# Designing a nanobody against Ribonuclease HII

The target is Ribonuclease HII from Alphaproteobacteria: MVRAVPDFSLETEAARAGFSPVCGIDEAGRGPWAGPVVAAAVILDPDTIPAGIDDSKALTAERREALFEHINANADVGIGIAPAERIDRDNILAATLWAMAEAVTRLKGNPILALVDGNRPPRLAIETRTIIGGDARSLSIAAASIIAKVTRDRLMAEFDQHYPGYGFARHKGYGTAAHAEVLDRLGPCPLHRRSFAPIASRLAR

The starting nanobody, numbered sequentially along its chain: QVQLQESGGGLVQPGGSLRLSCAASGTSNIGLYQGWYRQAPGKERELVASIFSEGLIDYAESVEGRFTISRDNVKNTLYLQMNSLKPEDTAMYYCRDMIFGSWGQGTQVTVSS

Modelled complex:
């Protein structure tokens, strides 16, 4: 079966119903043991949509990086970042929803509808619709998935340089065997999500 | 497209102070992760200080206690206050946006008696 690729039909239908502009929203990094959760909001211009936008997981790292540059050059992009401290203070869901709202505030335009990947909407002042599998259905959500993923990967690469020895450039903060081994040897650093069970259990030792 | 412009470098005697500025433009997403780097003659470029998000700040050990990184979100400007300057602080200083990978052109700091 050929997998579905995102198109602009949801955005077009919304515009016909009087909802324009439309932004797509997605996040990256809810599961990792370290680093921030990153959300992005994107308003695409139908006349200048970069070619090749797809679910970020379906793209090579090289293609994602190129599309990151093209989307930033040709679309309205907002980025929200919730660091580990906020995740620990609130919780991962609340921090994610906060980051999505922050991403919307950083758009230059004023969308009147948000299409959000998944099943949990942020509380926004505009109409909000959750789209299950949205990064495979909506070009706006797919663009947001690319922005969130590349932003987070770049942050983790930079963190690897500033907190060497943890492997952040490789595992991106996810709970791999290599990450667990390093945690046992070096202990948590400031990027670690202290409220997450693998980190909290090591701090109690 | 992020554009960065450093200023505030100069010649100063040991023990003196300078304040570097980095004005940024090009996107509303500037300021989420930025840093100051320096490169002395014959040496590799090294991180001096960084500021992430709401205030996770890191300093190189060689400058901790003497340098302070800060940011004015209204002016979209990153600062490095450098106190108690030493000859080994002599370098070209660069600001960087770590999300977009952009570098400024640099500003020279020379500490000499």
């Amino acid at each position: 079966m050929v997998r579905a690729v995102p198109d602009f039909s949801l955005e077009t239908e919304a515009a016909r119903a009087g909802f324009s502009p439309v932004c797509g929203i997605d996040e990256a990094g809810r599961g990792p043991w370290a680093g921030p959760v990153v959300a992005a909001a994107v308003i695409l211009d139908p006349d200048t949509i970069p070619a090749g936008i797809d679910d970020s997981k379906a793209l090579t790292a090289e293609r994602r990086e190129a599309l990151f540059e093209h989307i930033n050059a040709n679309a309205d992009v907002g980025i929200g970042i919730a660091p580990a401290e906020r995740i620990d203070r609130d919780n991962i869901l609340a921090a994610t929803l906060w980051a999505m709202a922050e991403a919307v505030t950083r758009l230059k335009g004023n969308p009147i509808l948000a299409l959000v990947d998944g099943n949990r909407p942020p509380r926004l002042a505009i109409e909000t619709r959750t789209i299950i599998g949205g990064d495979a259905r909506s070009l706006s959500i797919a663009a947001a998935s690319i922005i969130a993923k590349v932003t987070r990967d770049r942050l983790m690469a930079e963190f690897d340089q500033h907190y060497p020895g943890y492997g952040f450039a490789r595992h991106k903060g996810y709970g791999t065997a290599a990450h667990a081994e390093v945690l046992d040897r070096l202990g948590p650093c400031p990027l670690h999500r202290r409220s997450f069970a693998p980190i909290a259990s090591r701090l109690a030792r | 497209q992020v554009q960065l412009q450093e200023s505030g470098g100069g010649l100063v005697q040991p023990g003196g102070s300078l304040r570097l500025s980095c004005a940024a433009s090009g996107t509303s997403n500037i300021g989420l992760y930025q840093g100051w780097y320096r490169q002395a003659p014959g040496k590799e470029r090294e991180l001096v200080a960084s500021i992430f998000s709401e205030g996770l700040i890191d300093y190189a050990e060689s400058v901790e206690g003497r340098f302070t990184i800060s940011r004015d979100n209204v002016k979209n400007t990153l600062y490095l206050q450098m106190n108690s300057l030493k000859p080994e602080d002599t370098a070209m200083y660069y600001c960087r946006d770590m999300i977009f990978g952009s570098w400024g052109q640099g500003t020279q700091v020379t500490v000499s008696s």

Every structure and binding verdict here comes from computation, with nothing measured in the lab.

Round 1. For binding to the target, Y33H, F52Y and F100L together are predicted to be harmful. In the parent, the best design so far, Y33 of CDR1 lies against the target's helix residues L155, E158 and F159 and hydrogen bonds to its H162. The smaller histidine keeps only L155. In CDR2, Y52 loses the target's P36 and L155, while L100 in CDR3 holds on to target F68 and adds N72. Thinner coverage of the hydrophobic surface around L155 is a plausible cause.

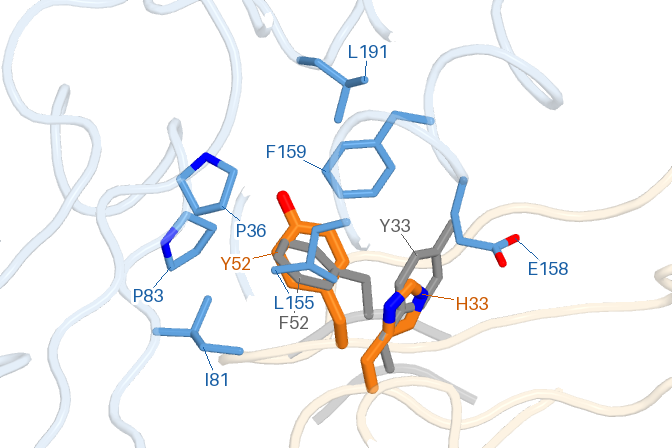
F52Y and Y33H near the target's P36, L155 and F159, with old side chains in gray, new ones in orange and target residues in blue. These views use one predicted model apiece and draw its polar contacts as dashes; the description keeps to bonds found in a majority of the models.

Round 2. With G26L, Y33F and F100Y, the variant's predicted engagement with the target fades. Nanobody F33 covers the same helix residues as the tyrosine, but without a hydroxyl it gives up the hydrogen bond to target H162. Y100 still rests on target F68, and L26 in CDR1 finds no lasting partner. The lost bond could matter, as could replacing a flexible glycine, but this round cannot separate them.

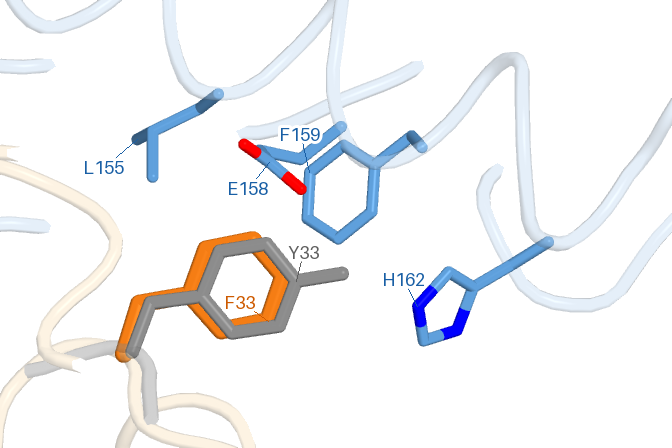
Y33F beside the target's L155, E158, F159 and H162.

Round 3. For binding to the target, the combination of S28N, F52I and D58F is beneficial in the model. In CDR1, N28 keeps the serine's hydrogen bonds with target R106 and also nestles against it. In CDR2, F58 trades the aspartate's hydrogen bond to target Y163 for contact with both H162 and Y163, rings that should suit an aromatic neighbor. These gains seem to outweigh any cost of I52, which retains only target F159 from the phenylalanine's broad footprint. This design becomes the parent.

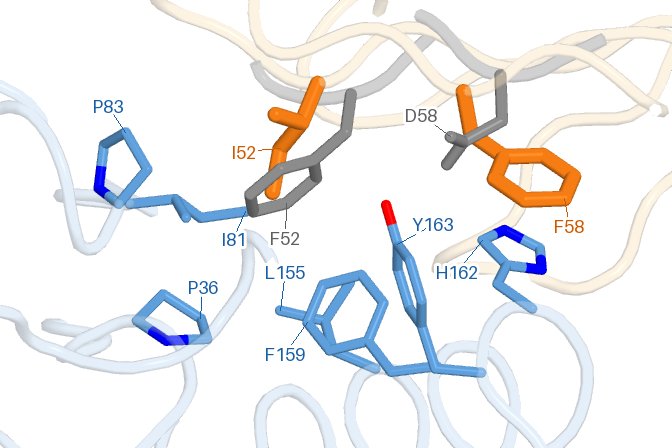
F52I and D58F with the target's I81, F159, H162 and Y163.

Round 4. The swaps N29D, L32S and F58E are predicted to do major harm to binding. The variant has no reliable docked position, so only the old contacts offer clues. Nanobody N29 hydrogen bonds to the backbone of V77 and I79 in a target strand, and aspartate lacks its amide donor. L32 loses the bulk that meets target I79 and R106, and F58 loses its ring. Any of these could unseat the nanobody.

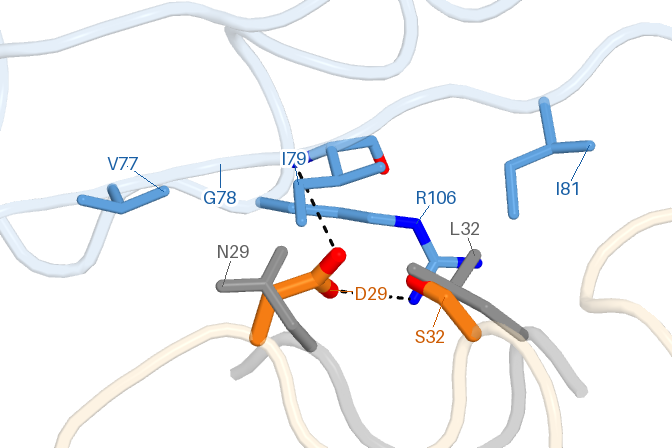
N29D and L32S by the target's V77, I79, I81 and R106.

Round 5. The Y33P, I52V and S53G variant's modelled engagement with the target weakens. Nanobody P33 touches target I81 and L155 but no longer reaches E158, F159 or H162. V52 keeps target F159, and G53 gives up only a glancing contact. N28 also loses its hydrogen bonds with target R106, suggesting that proline both uncovers the helix and disturbs CDR1.

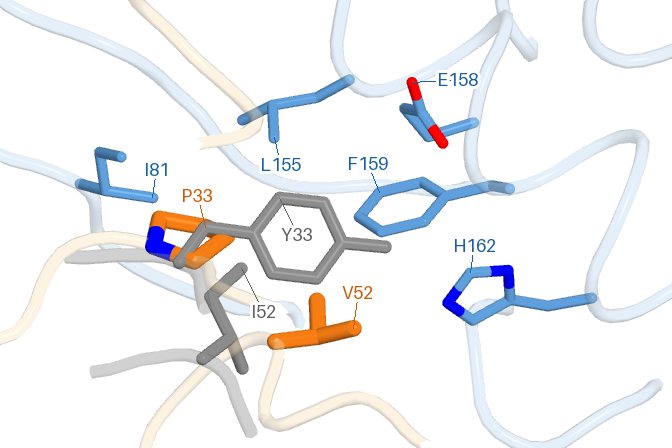
Y33P and I52V near the target's I81, L155, F159 and H162.

Round 6. For binding to the target, I30W, I52F and E54V are predicted to be inconsequential, and the parent stays. Nanobody residue 30 bonds to target R106 through its backbone, which tryptophan does too. F52 spreads back over the target's P36, I81 and L155, but V54 in CDR2 forfeits the glutamate's salt bridge to target R86 and its contact with W98. A gain and a loss may be cancelling.

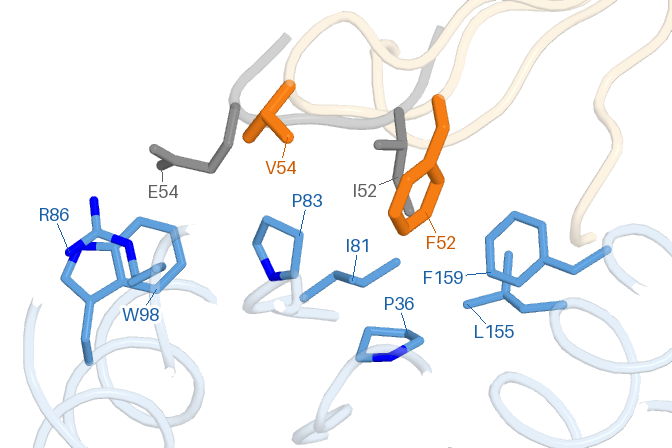
I52F and E54V with the target's P36, I81, R86, W98 and L155.

Round 7. With G26R, I30W and S50R, predicted engagement with the target falls sharply. Nanobody R26 makes no steady contact, and W30 keeps its backbone bond. The clearest change is in CDR2, where R50 exchanges the serine's hydrogen bond to target H162 for a salt bridge with E158. Y33 loses its own bond to H162 as well. Arginine may be too long for this spot, though the glycine swap could share the blame.

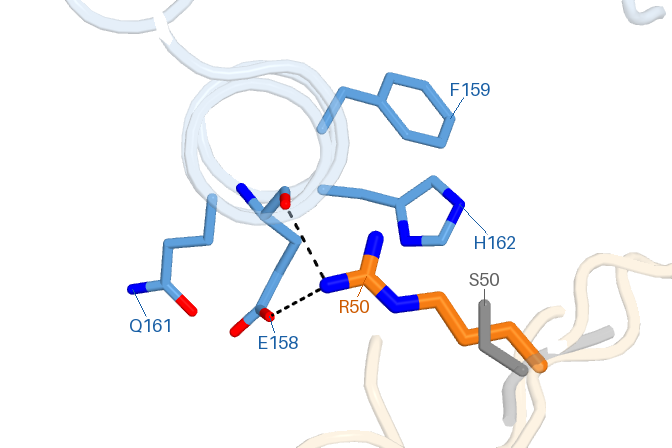
S50R beside the target's E158, Q161 and H162.

Round 8. For binding to the target, E54Y, F58R and I99N are strongly detrimental in the model. Nanobody Y54 gains target I81 and F159 but loses the R86 salt bridge. R58 leaves the target's H162 and Y163 for E158 and Q161. In CDR3, N99 preserves the backbone bond to target R154 but loses the isoleucine's contact with T151, while I30 and L32 slip off target R106. Once again, a new salt bridge to E158 appears unable to pay for the contacts it displaces.

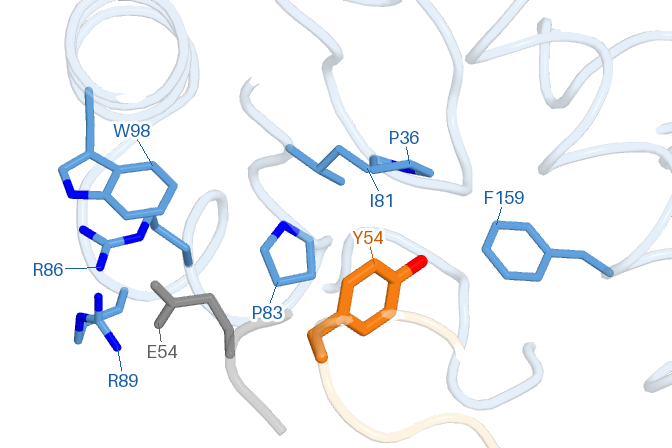
E54Y near the target's I81, P83, R86 and F159.

Round 9. For binding to the target, Y33F, I52F and G101E are predicted to help. Nanobody F33 now lies against target H162 as well as L155, E158 and F159, and F52 fills the hydrophobic patch formed by the target's P36, I81, P83, L155 and F159. In CDR3, E101 forms a salt bridge with target R154 where glycine offered nothing, despite sitting near the negatively charged target E65. Both phenylalanine swaps have appeared before without an overall gain, so the credit belongs to the set. All three carry forward into the new parent.

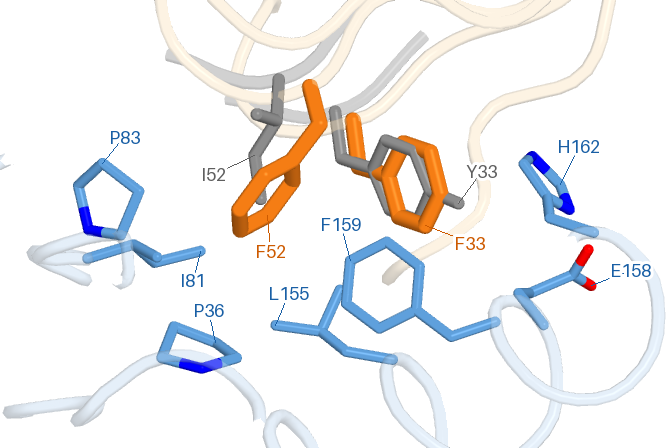
Y33F and I52F against the target's P36, I81, P83, L155, F159 and H162.

Round 10. The G26L, N29D and S50G variant's predicted engagement with the target drops steeply. Nanobody D29 loses the asparagine's hold on the target strand from V77 to I79, probably because a carboxylate cannot donate hydrogen bonds to backbone carbonyls. Its neighbors N28 and I30 lose their backbone bonds to target R106, G50 lets go of target H162, and L26 again finds no partner. As in round 4, N29D accompanies a large decline, though never on its own.

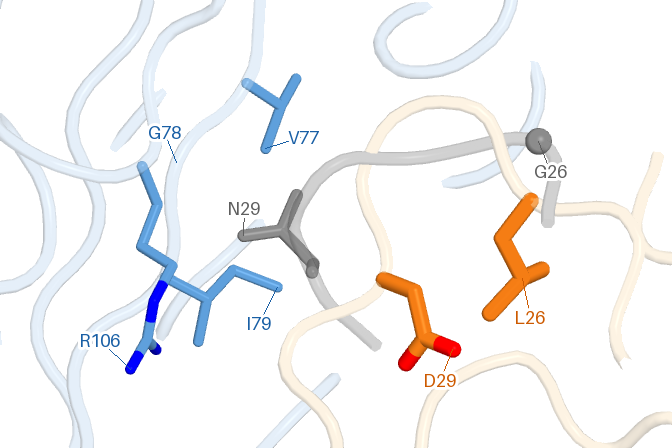
N29D and G26L near the target's V77, G78, I79 and R106.

Round 11. For binding to the target, L56S, I99T and E101L are computed to be detrimental. Nanobody residue 56, in CDR2, only grazes the target before and after. T99 keeps the backbone bond to target R154 but, like asparagine earlier, loses T151. L101 still touches R154 but cannot pair with its charge, and F52 pulls away from target P36 and L155. The pattern suggests that CDR3 benefits from both hydrophobic bulk at 99 and an acid at 101.

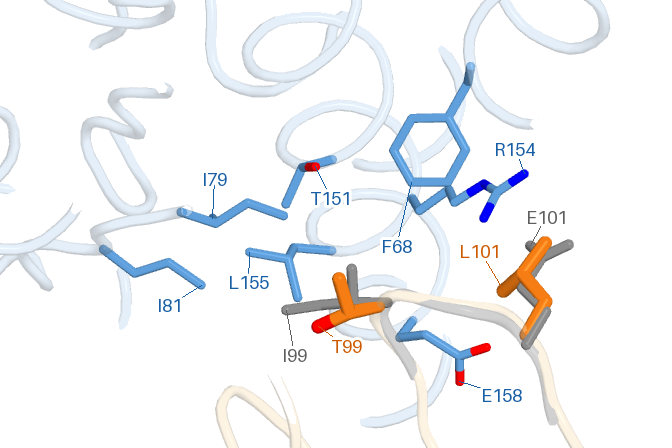
I99T and E101L by the target's T151, R154 and L155.

Round 12. The swaps I30P, M98G and F100Y make little difference to predicted binding, so none is kept. Nanobody P30 retains the backbone bond to target R106, and Y100 stays on target F68. In CDR3, G98 loses most of the methionine's contact with target E158, which suggests that this contact is dispensable. N28 shifts its hydrogen bonds from target R106 to D76 and V77, perhaps an even trade.

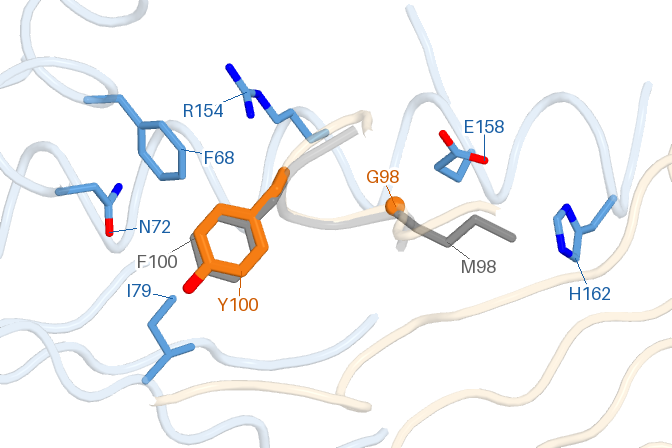
F100Y and M98G with the target's F68, R154 and E158.

Round 13. With I30L, F33L and F52Y, modelled engagement with the target fades. Nanobody L30 keeps the backbone bond, but L33 falls short of the target's F159 and H162. Y52 loses target L155, just as in round 1, hinting that its hydroxyl sits awkwardly in this hydrophobic patch. Both rounds also remove the six-membered ring at 33, so the tyrosine's own cost is uncertain.

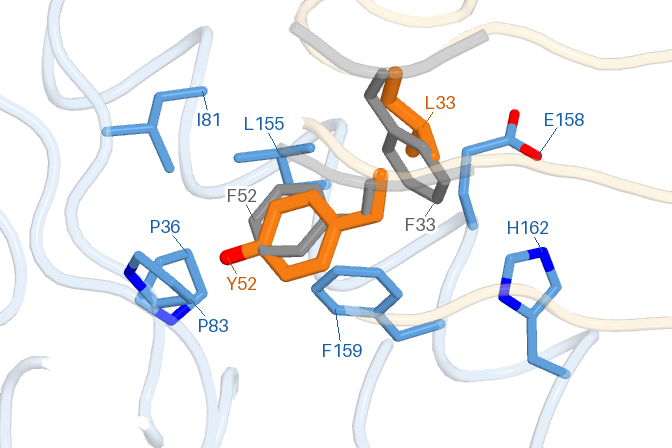
F52Y and F33L near the target's L155, F159 and H162.

Round 14. For binding to the target, N28H, F33L and R96K are predicted to be very detrimental. Nanobody H28 abandons target R106 for K108 and, unlike N28 in round 12, finds no replacement hydrogen bonds. L33 again covers less of the helix, this time missing target E158 and H162. In CDR3, K96 preserves the arginine's salt bridge to E158, so the contacts point mainly to the two CDR1 swaps.

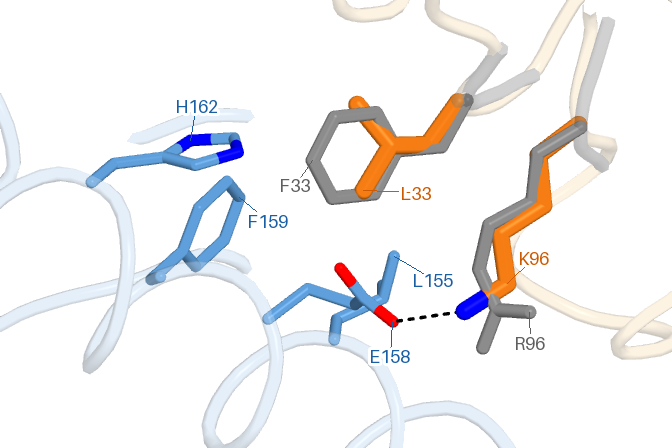
F33L and R96K beside the target's L155, E158, F159 and H162.

Round 15. For binding to the target, I30P, S53L and F100Y come out roughly neutral in the model, leaving the parent in place. Nanobody P30 and Y100 behave as in round 12, and N28 again moves to target D76 and V77. L53 adds target I81 to the serine's contact with P83, but neighboring F52 loses P83. The larger side chain may simply be redistributing contact within an already occupied patch.

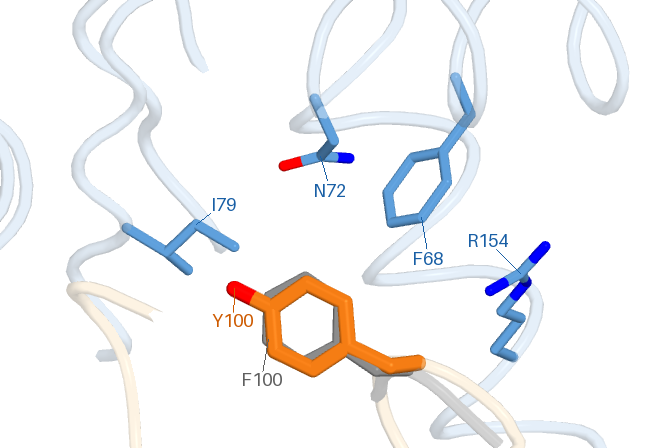
F100Y near the target's F68, N72 and I79.

The best design overall comes from round 9. It differs from the start by S28N, Y33F, D58F and G101E, with position 52 back at its original phenylalanine. It has a confidently modelled interface and is predicted to bind better than the starting nanobody.

Its sequence is: QVQLQESGGGLVQPGGSLRLSCAASGTNNIGLFQGWYRQAPGKERELVASIFSEGLIFYAESVEGRFTISRDNVKNTLYLQMNSLKPEDTAMYYCRDMIFESWGQGTQVTVSS

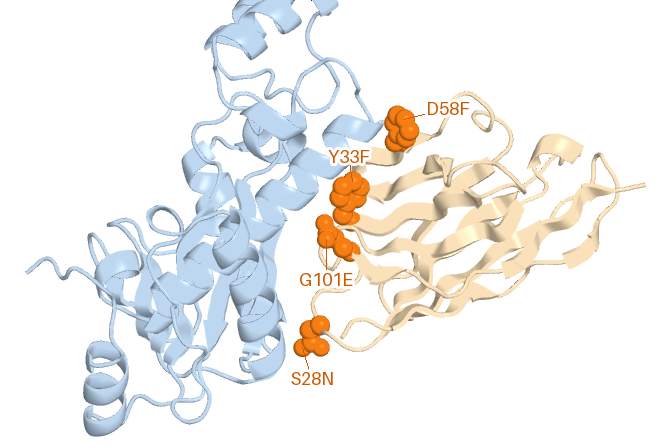
The final complex, with the target in pale blue, the nanobody in pale orange and side chains that differ from the start as orange spheres.

So what does this target want? Every round changes several residues, so the lessons are inferences, but the predictions favor an aromatic core. A phenylalanine or tyrosine at nanobody position 33 covers the target helix from L155 to H162, and F58 meets the target's H162 and Y163. Phenylalanine at 52 fills the patch around target I81 and F159 most fully, although isoleucine is tolerated.

Around that core, the predictions favor specific polar anchors: nanobody N29 on the target's V77 to I79 strand, N28 at target R106, a small S50 at target H162, R96 opposite target E158 and E101 opposite target R154. Nanobody L32 and I99 supply hydrophobic contact with target I79 and T151 respectively. Positions 30, 53 and 98 look more forgiving, and 100 accepts either phenylalanine or tyrosine.

The swaps to avoid, going by the predictions, are smaller side chains at nanobody position 33, aspartate at 29, histidine at 28, tyrosine at 52, glutamate or arginine at 58, arginine or glycine at 50, and polar residues at 99. Bulky replacements for G26 appear only in designs predicted to bind worse, for reasons the contacts do not reveal.